A phenylalanine near the C-terminus of MinC, the septum site-determining protein of Bacillota, marks the site considered here: a largely hydrophobic surface of strands and loops, covered by a 66-residue minibinder with two helices.

Target sequence: MTRETVNNSSSTKPSVDSGFPIELEGLVDDNTILVQRTLRSGQSICHDGNVVVMGDVNPGAEIVAAGNIIVMGALRGVVHAGAQGDNDALVLAFRLRPTQLRIANHITRPPEEEESDPDYPEVARIKNDVVTIETFNAQMK

Starting binder: DDELEELLEEFEEEEEEFIEAAIEFAKGGAKSEEAREKFIENFPPWWEVKNRLQALLKARAEEEEQ

The two are predicted to dock like this:
């Protein structure tokens, strides 16, 4: 499908460059953007703040954020939170199965097979200089 | 129908609340206990309504359009 919506709306918001429509709702608060759709292969987001995606992030898609990344769906692409060196940045996903996950300067790659968890969100963050993945529930600190 | 309209209205309310909670969590990250609690409280209602809505829409699409 061709890149049809970019022509008239080139109004330079914090934007995605990979030729898919920008449907940002403008719920930007403290430099946070909201994306209400799935990111598909070949699409990427680069934002100097936090990114919230209400949808999936498929393999071949990429998110780079200076702050936190929240994906309310299956995160299977490449993500980089804290891209300007923020070691306190986190990545949360309903299903955290990234191709590659980086927080600040720490890279990790998940195991090949999935050790299925219940349907709970998962959070990745740096603890003791190691990227740690935990189930996000009421007892998480 | 009236059921679909009511469910859409319910979903709109729950999703708006949840999105706000998700944005607050993104801003506070691991440091804000309040933002974390709000996100956890708003997740189950949103998830349940979303699933009900998706199921209804899928059932109608299977009969009406294909």
């Amino acid at each position: 499908m061709t890149r049809e919506t970019v022509n008239n709306s080139s109004s330079t918001k914090p934007s995605v460059d990979s030729g898919f429509p920008i449907e940002l709702e403008g719920l930007v608060d403290d430099n946070t953007i909201l994306v209400q759709r799935t990111l598909r292969s070949g699409q990427s987001i680069c934002h100097d703040g936090n990114v919230v995606v209400m949808g999936d992030v498929n393999p071949g898609a990429e998110i780079v954020a200076a702050g936190n990344i929240i994906v309310m769906g299956a995160l299977r692409g490449v993500v980089h939170a804290g891209a300007q060196g923020d070691n306190d940045a986190l990545v949360l996903a309903f299903r955290l199965r990234p191709t590659q996950l980086r927080i600040a300067n720490h890279i990790t790659r998940p195991p090949e097979e999935e050790e299925s968890d219940p349907d709970y969100p998962e959070v990745a963050r740096i603890k003791n200089d190691v990227v740690t993945i935990e189930t996000f529930n009421a007892q998480m600190k | 129908d009236d059921e679909l309209e009511e469910l859409l209205e319910e979903f709109e309310e729950e999703e708006e609340e949840f999105i706000e909670a998700a944005i607050e969590f993104a801003k506070g990250g691991a440091k804000s206990e309040e933002a974390r609690e709000k996100f956890i409280e708003n997740f189950p209602p949103w998830w349940e309504v979303k699933n009900r809505l998706q199921a209804l829409l899928k059932a109608r699409a299977e009969e009406e359009e294909q």

That phenylalanine, MinC F136, is surrounded by binder residues F25, R36, F39 and I40. Nearby, binder F18 and W46 lie against MinC M54 and M72, while binder K27 forms salt bridges with MinC D29 and D30. All structures and outcomes are computed rather than measured, reflecting how a structure prediction model rates each interface. Substitutions are always in the binder, and each variant is compared with its parent, the best design up to that point.

The first variant is A26->F/A30->L/F39->Y. In the parent, A26 in helix 1 touches MinC N50 and makes a backbone hydrogen bond to N68, loop residue A30 meets MinC R125, and F39 in helix 2 rests on MinC M72, L92 and F136. The combination is predicted to be severely damaging. No reliable binding mode emerges; the added bulk may crowd the interface, but no single substitution can be blamed.

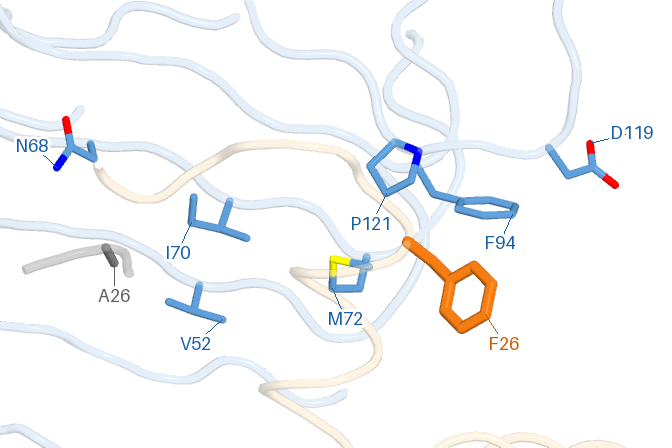
A26->F with the variant laid onto the parent's pose, showing the old side chain in gray, the new one in orange and MinC residues, including V52, N68 and I70, in blue. Dashes in these pictures mark polar contacts in a single prediction; the description keeps to bonds found in a majority of the models.

E6->R reverses the charge at a helix 1 position with no consistent target contact. The variant ranks about level with the parent and is not kept. The arginine also finds no partner, although binder P44 now touches MinC Y120.

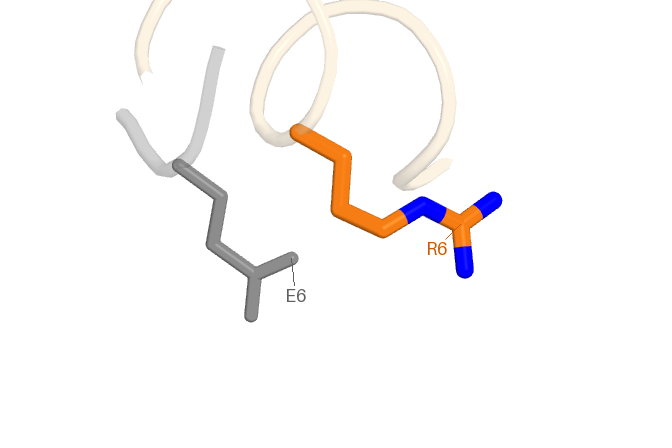
E6->R, with no MinC residue near enough to be drawn.

A30->L, on its own, enlarges the loop alanine that touches only MinC R125. Predicted affinity is much higher, and this variant becomes the parent. The leucine reaches MinC L90, F136, M140 and K141 as well as R125, probably filling a hydrophobic recess that a methyl group leaves open. Elsewhere, binder F39 gains MinC P121 and binder K31 no longer lies against MinC D88. The first variant's result therefore seems to involve A26->F, F39->Y or both.

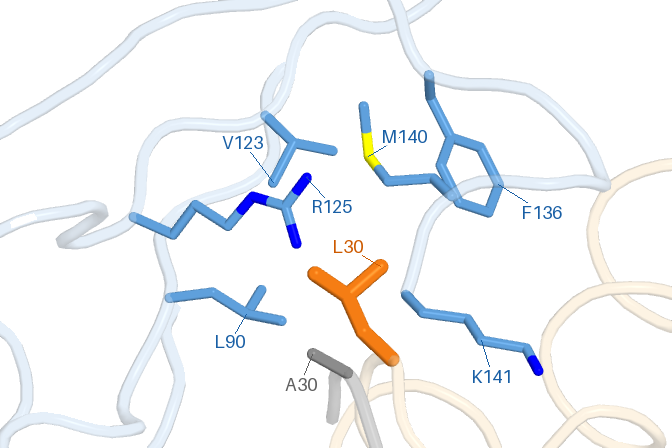
A30->L among MinC L90, V123, R125, F136, M140 and K141.

N51->R places a long, positively charged side chain at a helix 2 position that has no steady partner on MinC. The variant ranks worse and is set aside. The arginine makes no steady contact either, so the contacts do not explain the decline.

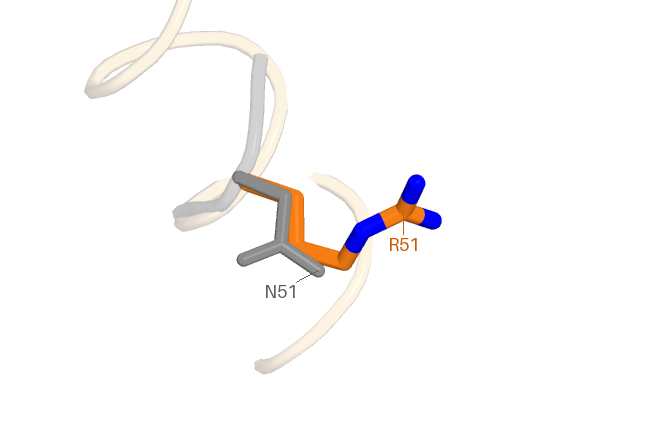
N51->R, with no target residue in drawing range.

In E12->R/W47->L/Q54->E, only W47 in helix 2 starts at the interface, against MinC F94 and D119. The modelled interface improves, and all three substitutions pass into the new parent. L47 keeps the contact with MinC F94 but not D119, R12 and E54 have no steady partners, and binder K27 settles against MinC D29. Leucine appears sufficient beside the target's phenyl ring, but the gain cannot be divided between this change and the altered surface charges.

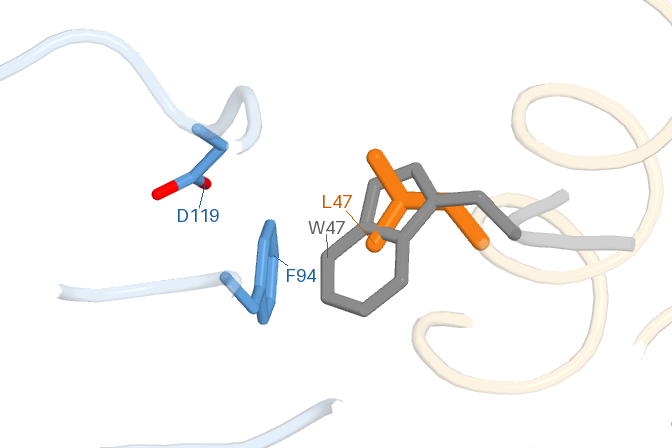
W47->L beside MinC F94 and D119.

E65->R reverses a charge at the end of helix 2, where the glutamate does not engage the target. The substitution is predicted to be tolerated, without benefit, and the parent stands. The arginine likewise has no lasting contact.

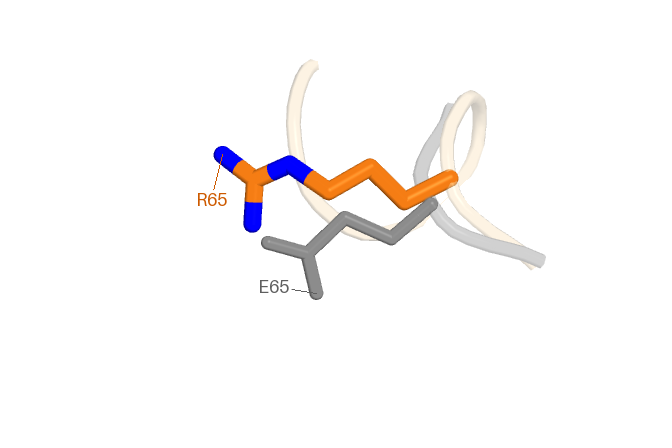
E65->R with the parent laid onto the variant's pose and no MinC residue close enough to show.

F11->Y/R36->M/P44->R alters two residues without stable contacts, together with R36 in helix 2, which lies against MinC F136 and M140 and hydrogen-bonds to the backbone of A138 and M140. Predicted affinity is lower, so the parent is retained. M36 touches MinC F136 and K141 but cannot donate those hydrogen bonds, while R44 makes a new one to the backbone of MinC D119. Binder K27, L30 and F39 also lose some packing, and binder K31 gains some. The change at position 36 is a plausible cause, though this variant does not isolate it.

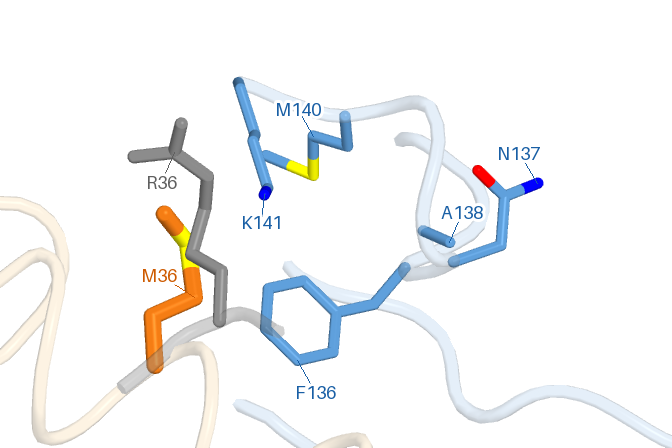
R36->M near MinC F136, N137, A138, M140 and K141.

E15->Y replaces a helix 1 glutamate that leans on MinC M54. The modelled interface deteriorates, and the substitution is dropped. The tyrosine keeps that contact and adds a hydrogen bond to MinC Q36, leaving the loss unexplained; an extra hydrogen bond does not guarantee a better design.

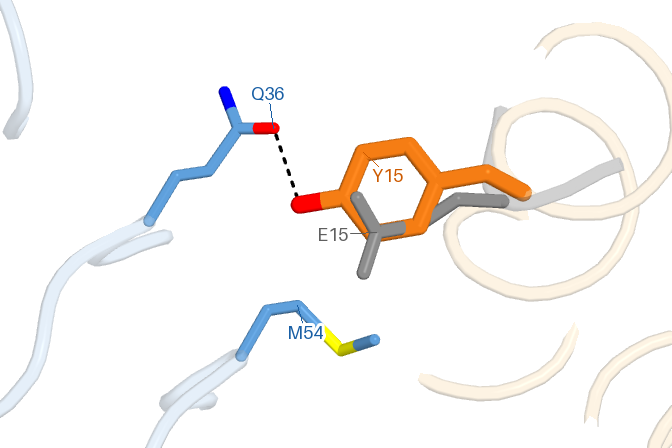
E15->Y with MinC Q36 and M54.

R36->M alone replaces the arginine that bonds to the backbone of MinC A138 and M140. It is predicted to be damaging and is not adopted. Methionine still lies against MinC F136 and M140, but the hydrogen bonds disappear, and binder K27, L30 and F39 lose their packing with MinC D29, K141 and P121, respectively. Both variants carrying M36 share these losses, suggesting that the guanidinium group holds the target's C-terminal segment and helps seat the whole binder.

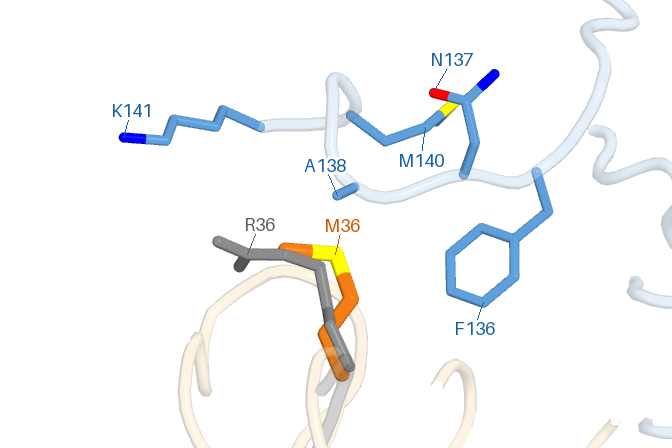
The single substitution R36->M, with MinC F136, N137, A138, M140 and K141.

I40->M exchanges a branched helix 2 side chain, in contact with MinC F136, N137 and A138, for a longer, flexible one. Predicted affinity is essentially unchanged, and isoleucine stays. Methionine preserves these contacts and extends to MinC Y120, while binder R36 adds packing against MinC A138. Either hydrophobic residue seems to cover this patch adequately.

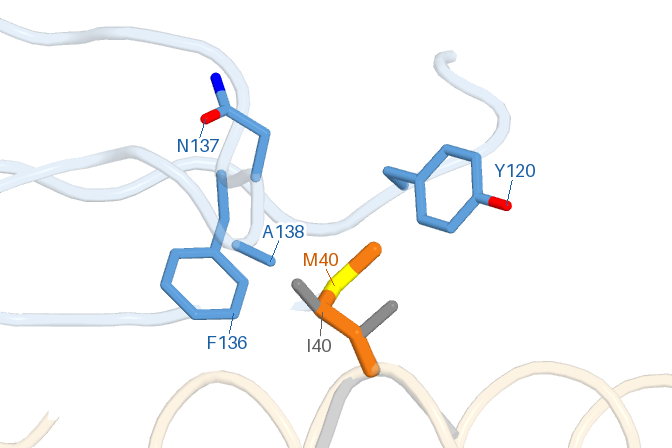
I40->M alongside MinC Y120, F136, N137 and A138.

N51->R is now made in the parent carrying R12, L47 and E54, where the asparagine still has no steady contact. The variant ranks about the same and is not carried forward. This time the arginine forms salt bridges with MinC D117 and D119 and a hydrogen bond to the backbone of P118. Such interactions may barely repay the cost of desolvating and ordering a flexible side chain; in neither background is the substitution favored.

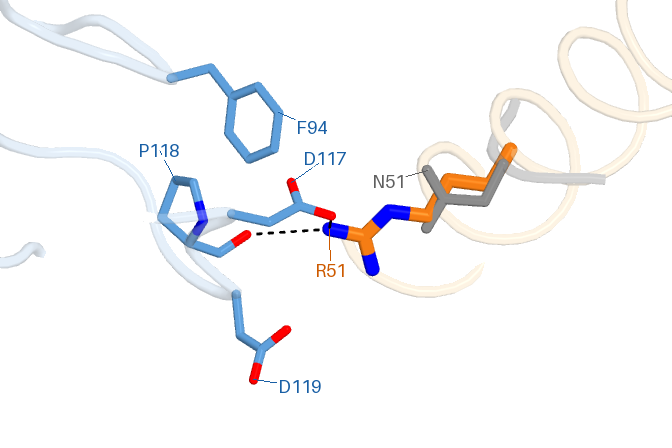
N51->R with MinC F94, D117, P118 and D119.

F11->Y, by itself, adds a hydroxyl to a helix 1 ring that has no regular contact with MinC. It is predicted to be tolerated, and the parent remains. The tyrosine stays unengaged, and the packing of binder K27 on MinC D29 lapses without evident cost. This fits R36->M being a more likely liability than F11->Y in their earlier combination.

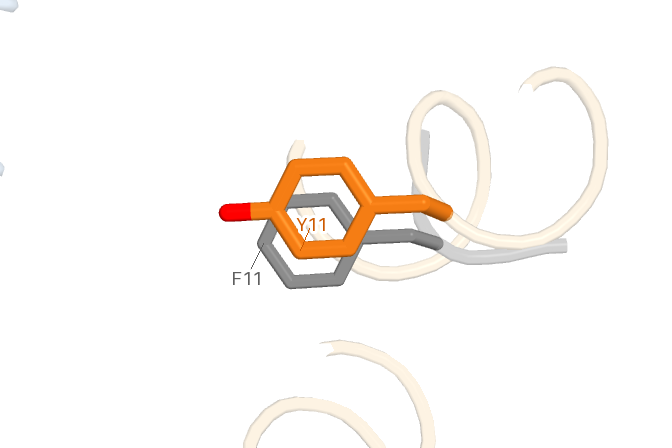
F11->Y, with no MinC residue close enough to appear.

V49->G removes a helix 2 side chain that makes no persistent target contact. The modelled interface is neither better nor worse, and valine is kept. Glycine makes no contact either; it generally destabilizes helices, a cost that an interface ranking may not capture.

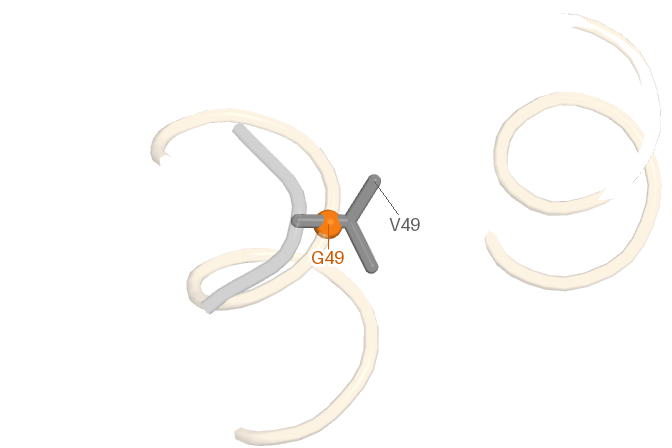
V49->G, with no target residue near enough to display.

F25->W/A26->Y/W46->I changes three interface positions. F25 sits on MinC I70, L90, L92 and F136, the backbone of A26 hydrogen-bonds to MinC N50 and N68, and W46 covers MinC M54 and M72. The variant ranks far worse and is discarded. The binder can no longer be placed with confidence. As in the first variant, a large ring at position 26 may prevent the backbone from approaching MinC, but either accompanying substitution could also be responsible.

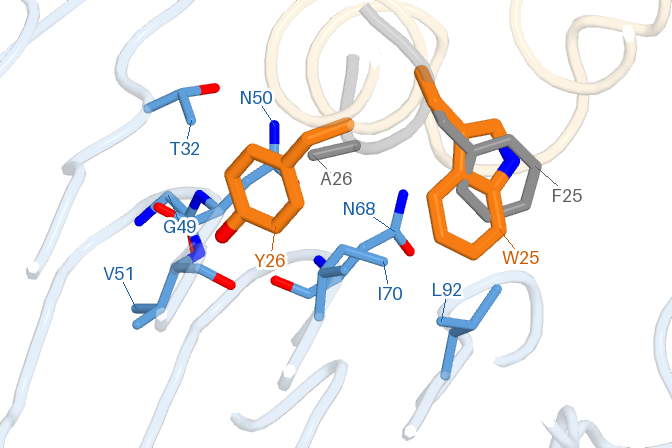
A26->Y and F25->W, with the variant superimposed on the parent's pose, near MinC residues including N50, N68, I70 and L92.

I19->A shortens a helix 1 residue that touches MinC L34, Q36 and M54. Predicted affinity holds roughly steady, and the parent is unchanged. Alanine still reaches MinC L34 and M54, and binder I23 now meets MinC L34, perhaps compensating for the missing bulk. The hydrogen bond from binder A26 to MinC N50 is lost with no clear penalty.

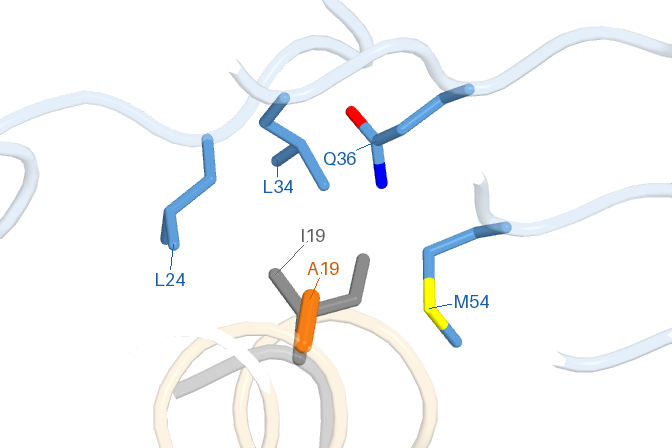
I19->A facing MinC L24, L34, Q36 and M54.

L47->I moves the branch point of the side chain resting on MinC F94. The exchange is predicted to be neutral, so leucine remains. Isoleucine meets the same ring, suggesting that this contact is not sensitive to exact shape.

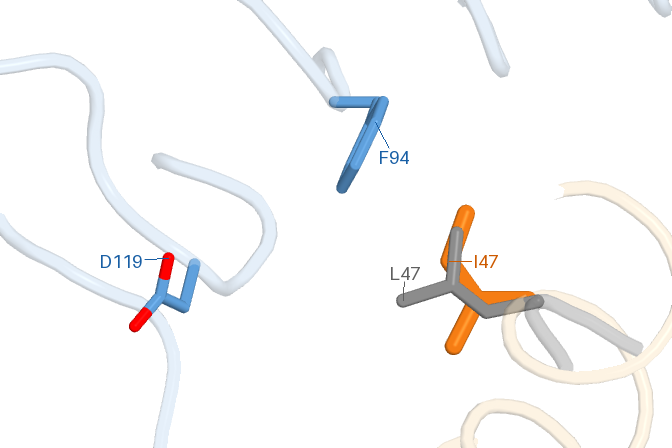
L47->I next to MinC F94 and D119.

L30->V/I40->F/W46->D alters the loop leucine lodged among MinC L90, R125, F136, M140 and K141, the isoleucine on MinC F136 to A138, and the tryptophan over MinC M54 and M72. The modelled interface deteriorates sharply, and none of the substitutions is kept. There is no dependable pose to inspect. Valine may underfill the recess, phenylalanine may crowd its neighbors, and aspartate would put a charge against methionines, but these effects cannot be separated.

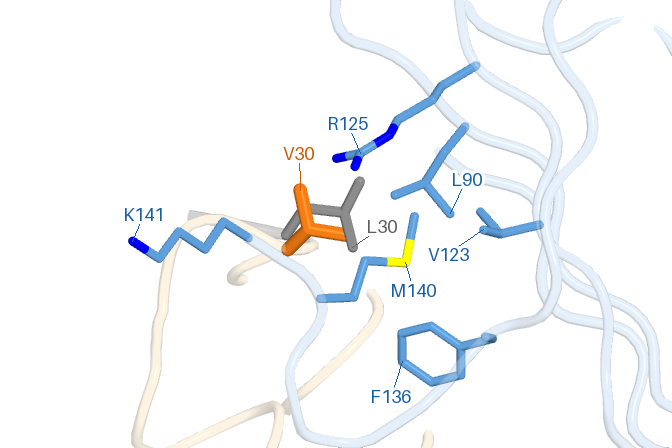
L30->V amid MinC L90, V123, R125, F136, M140 and K141.

I19->M/F25->Y/A26->T is confined to helix 1, where I19 meets MinC L34, Q36 and M54, F25 occupies the patch around MinC I70 and L92, and A26 adjoins MinC N50 and N68. Predicted affinity is far lower, and the parent stands. Again the binder's placement is uncertain. A hydroxyl buried at position 25 or a branched side chain at position 26 could be the cause, although neither is tested alone.

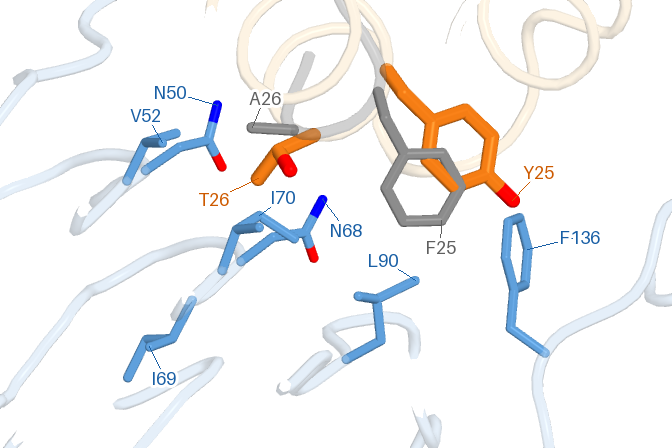
A26->T and F25->Y, with the variant overlaid on the parent's pose, near MinC residues including N50, N68, I70, L90 and F136.

F18->T puts a small polar residue in place of the helix 1 ring lying on MinC M54 and M72. It is predicted to be strongly damaging and is rejected. Threonine only grazes the methionines, and binder K27 and F39 lose their packing against MinC D29 and P121, respectively. Methionine pairs well with aromatic rings, and this broad nonpolar contact probably anchors the helix.

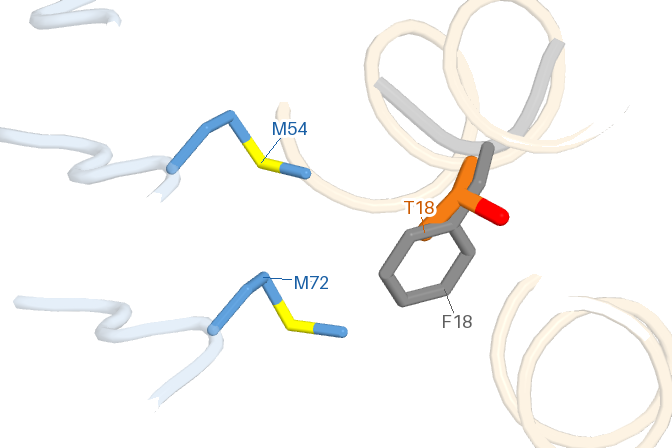
F18->T opposite MinC M54 and M72.

The best design overall carries E12->R/A30->L/W47->L/Q54->E. It ranks far better than the starting binder, and its interface is predicted with confidence.

Final binder: DDELEELLEEFREEEEEFIEAAIEFAKGGLKSEEAREKFIENFPPWLEVKNRLEALLKARAEEEEQ

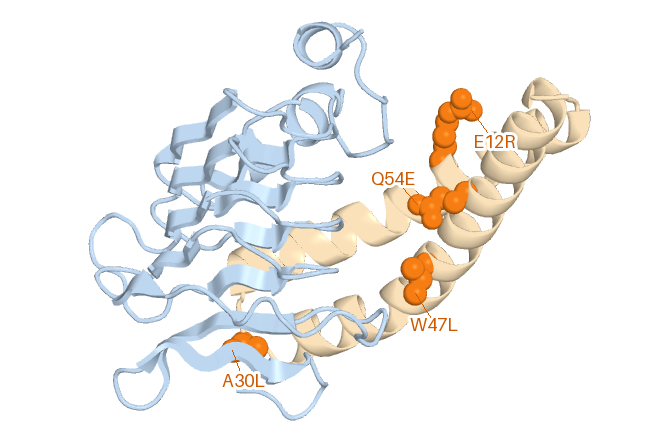
The final complex, with MinC in pale blue, the binder in pale orange and the side chains that differ from the start as orange spheres.

Against this target, the predictions favor a well-fitted hydrophobic face supported by backbone hydrogen bonds. Single substitutions give the clearest evidence at three binder positions: a large nonpolar ring at 18 over MinC M54 and M72, leucine at 30 in the recess beside MinC L90 and F136, and arginine at 36 to bond with the backbone of MinC A138 and M140. Binder F25, A26, F39, F43 and W46 complete the face. Keeping these aromatic, with a small residue at 26, is the cautious choice, although F43 is never varied and the others change only in combinations.

There is more latitude at binder positions 19, 40 and 47, which accept alanine, methionine and isoleucine, respectively. The predictions argue against shrinking F18 to a polar residue, removing the hydrogen bonds of R36, placing tyrosine at 15 and, less certainly, enlarging positions 25 and 26 or charging position 46. New polar contacts at the rim bring no predicted gain in these variants, whereas filling the hydrophobic space beside MinC F136 brings the largest.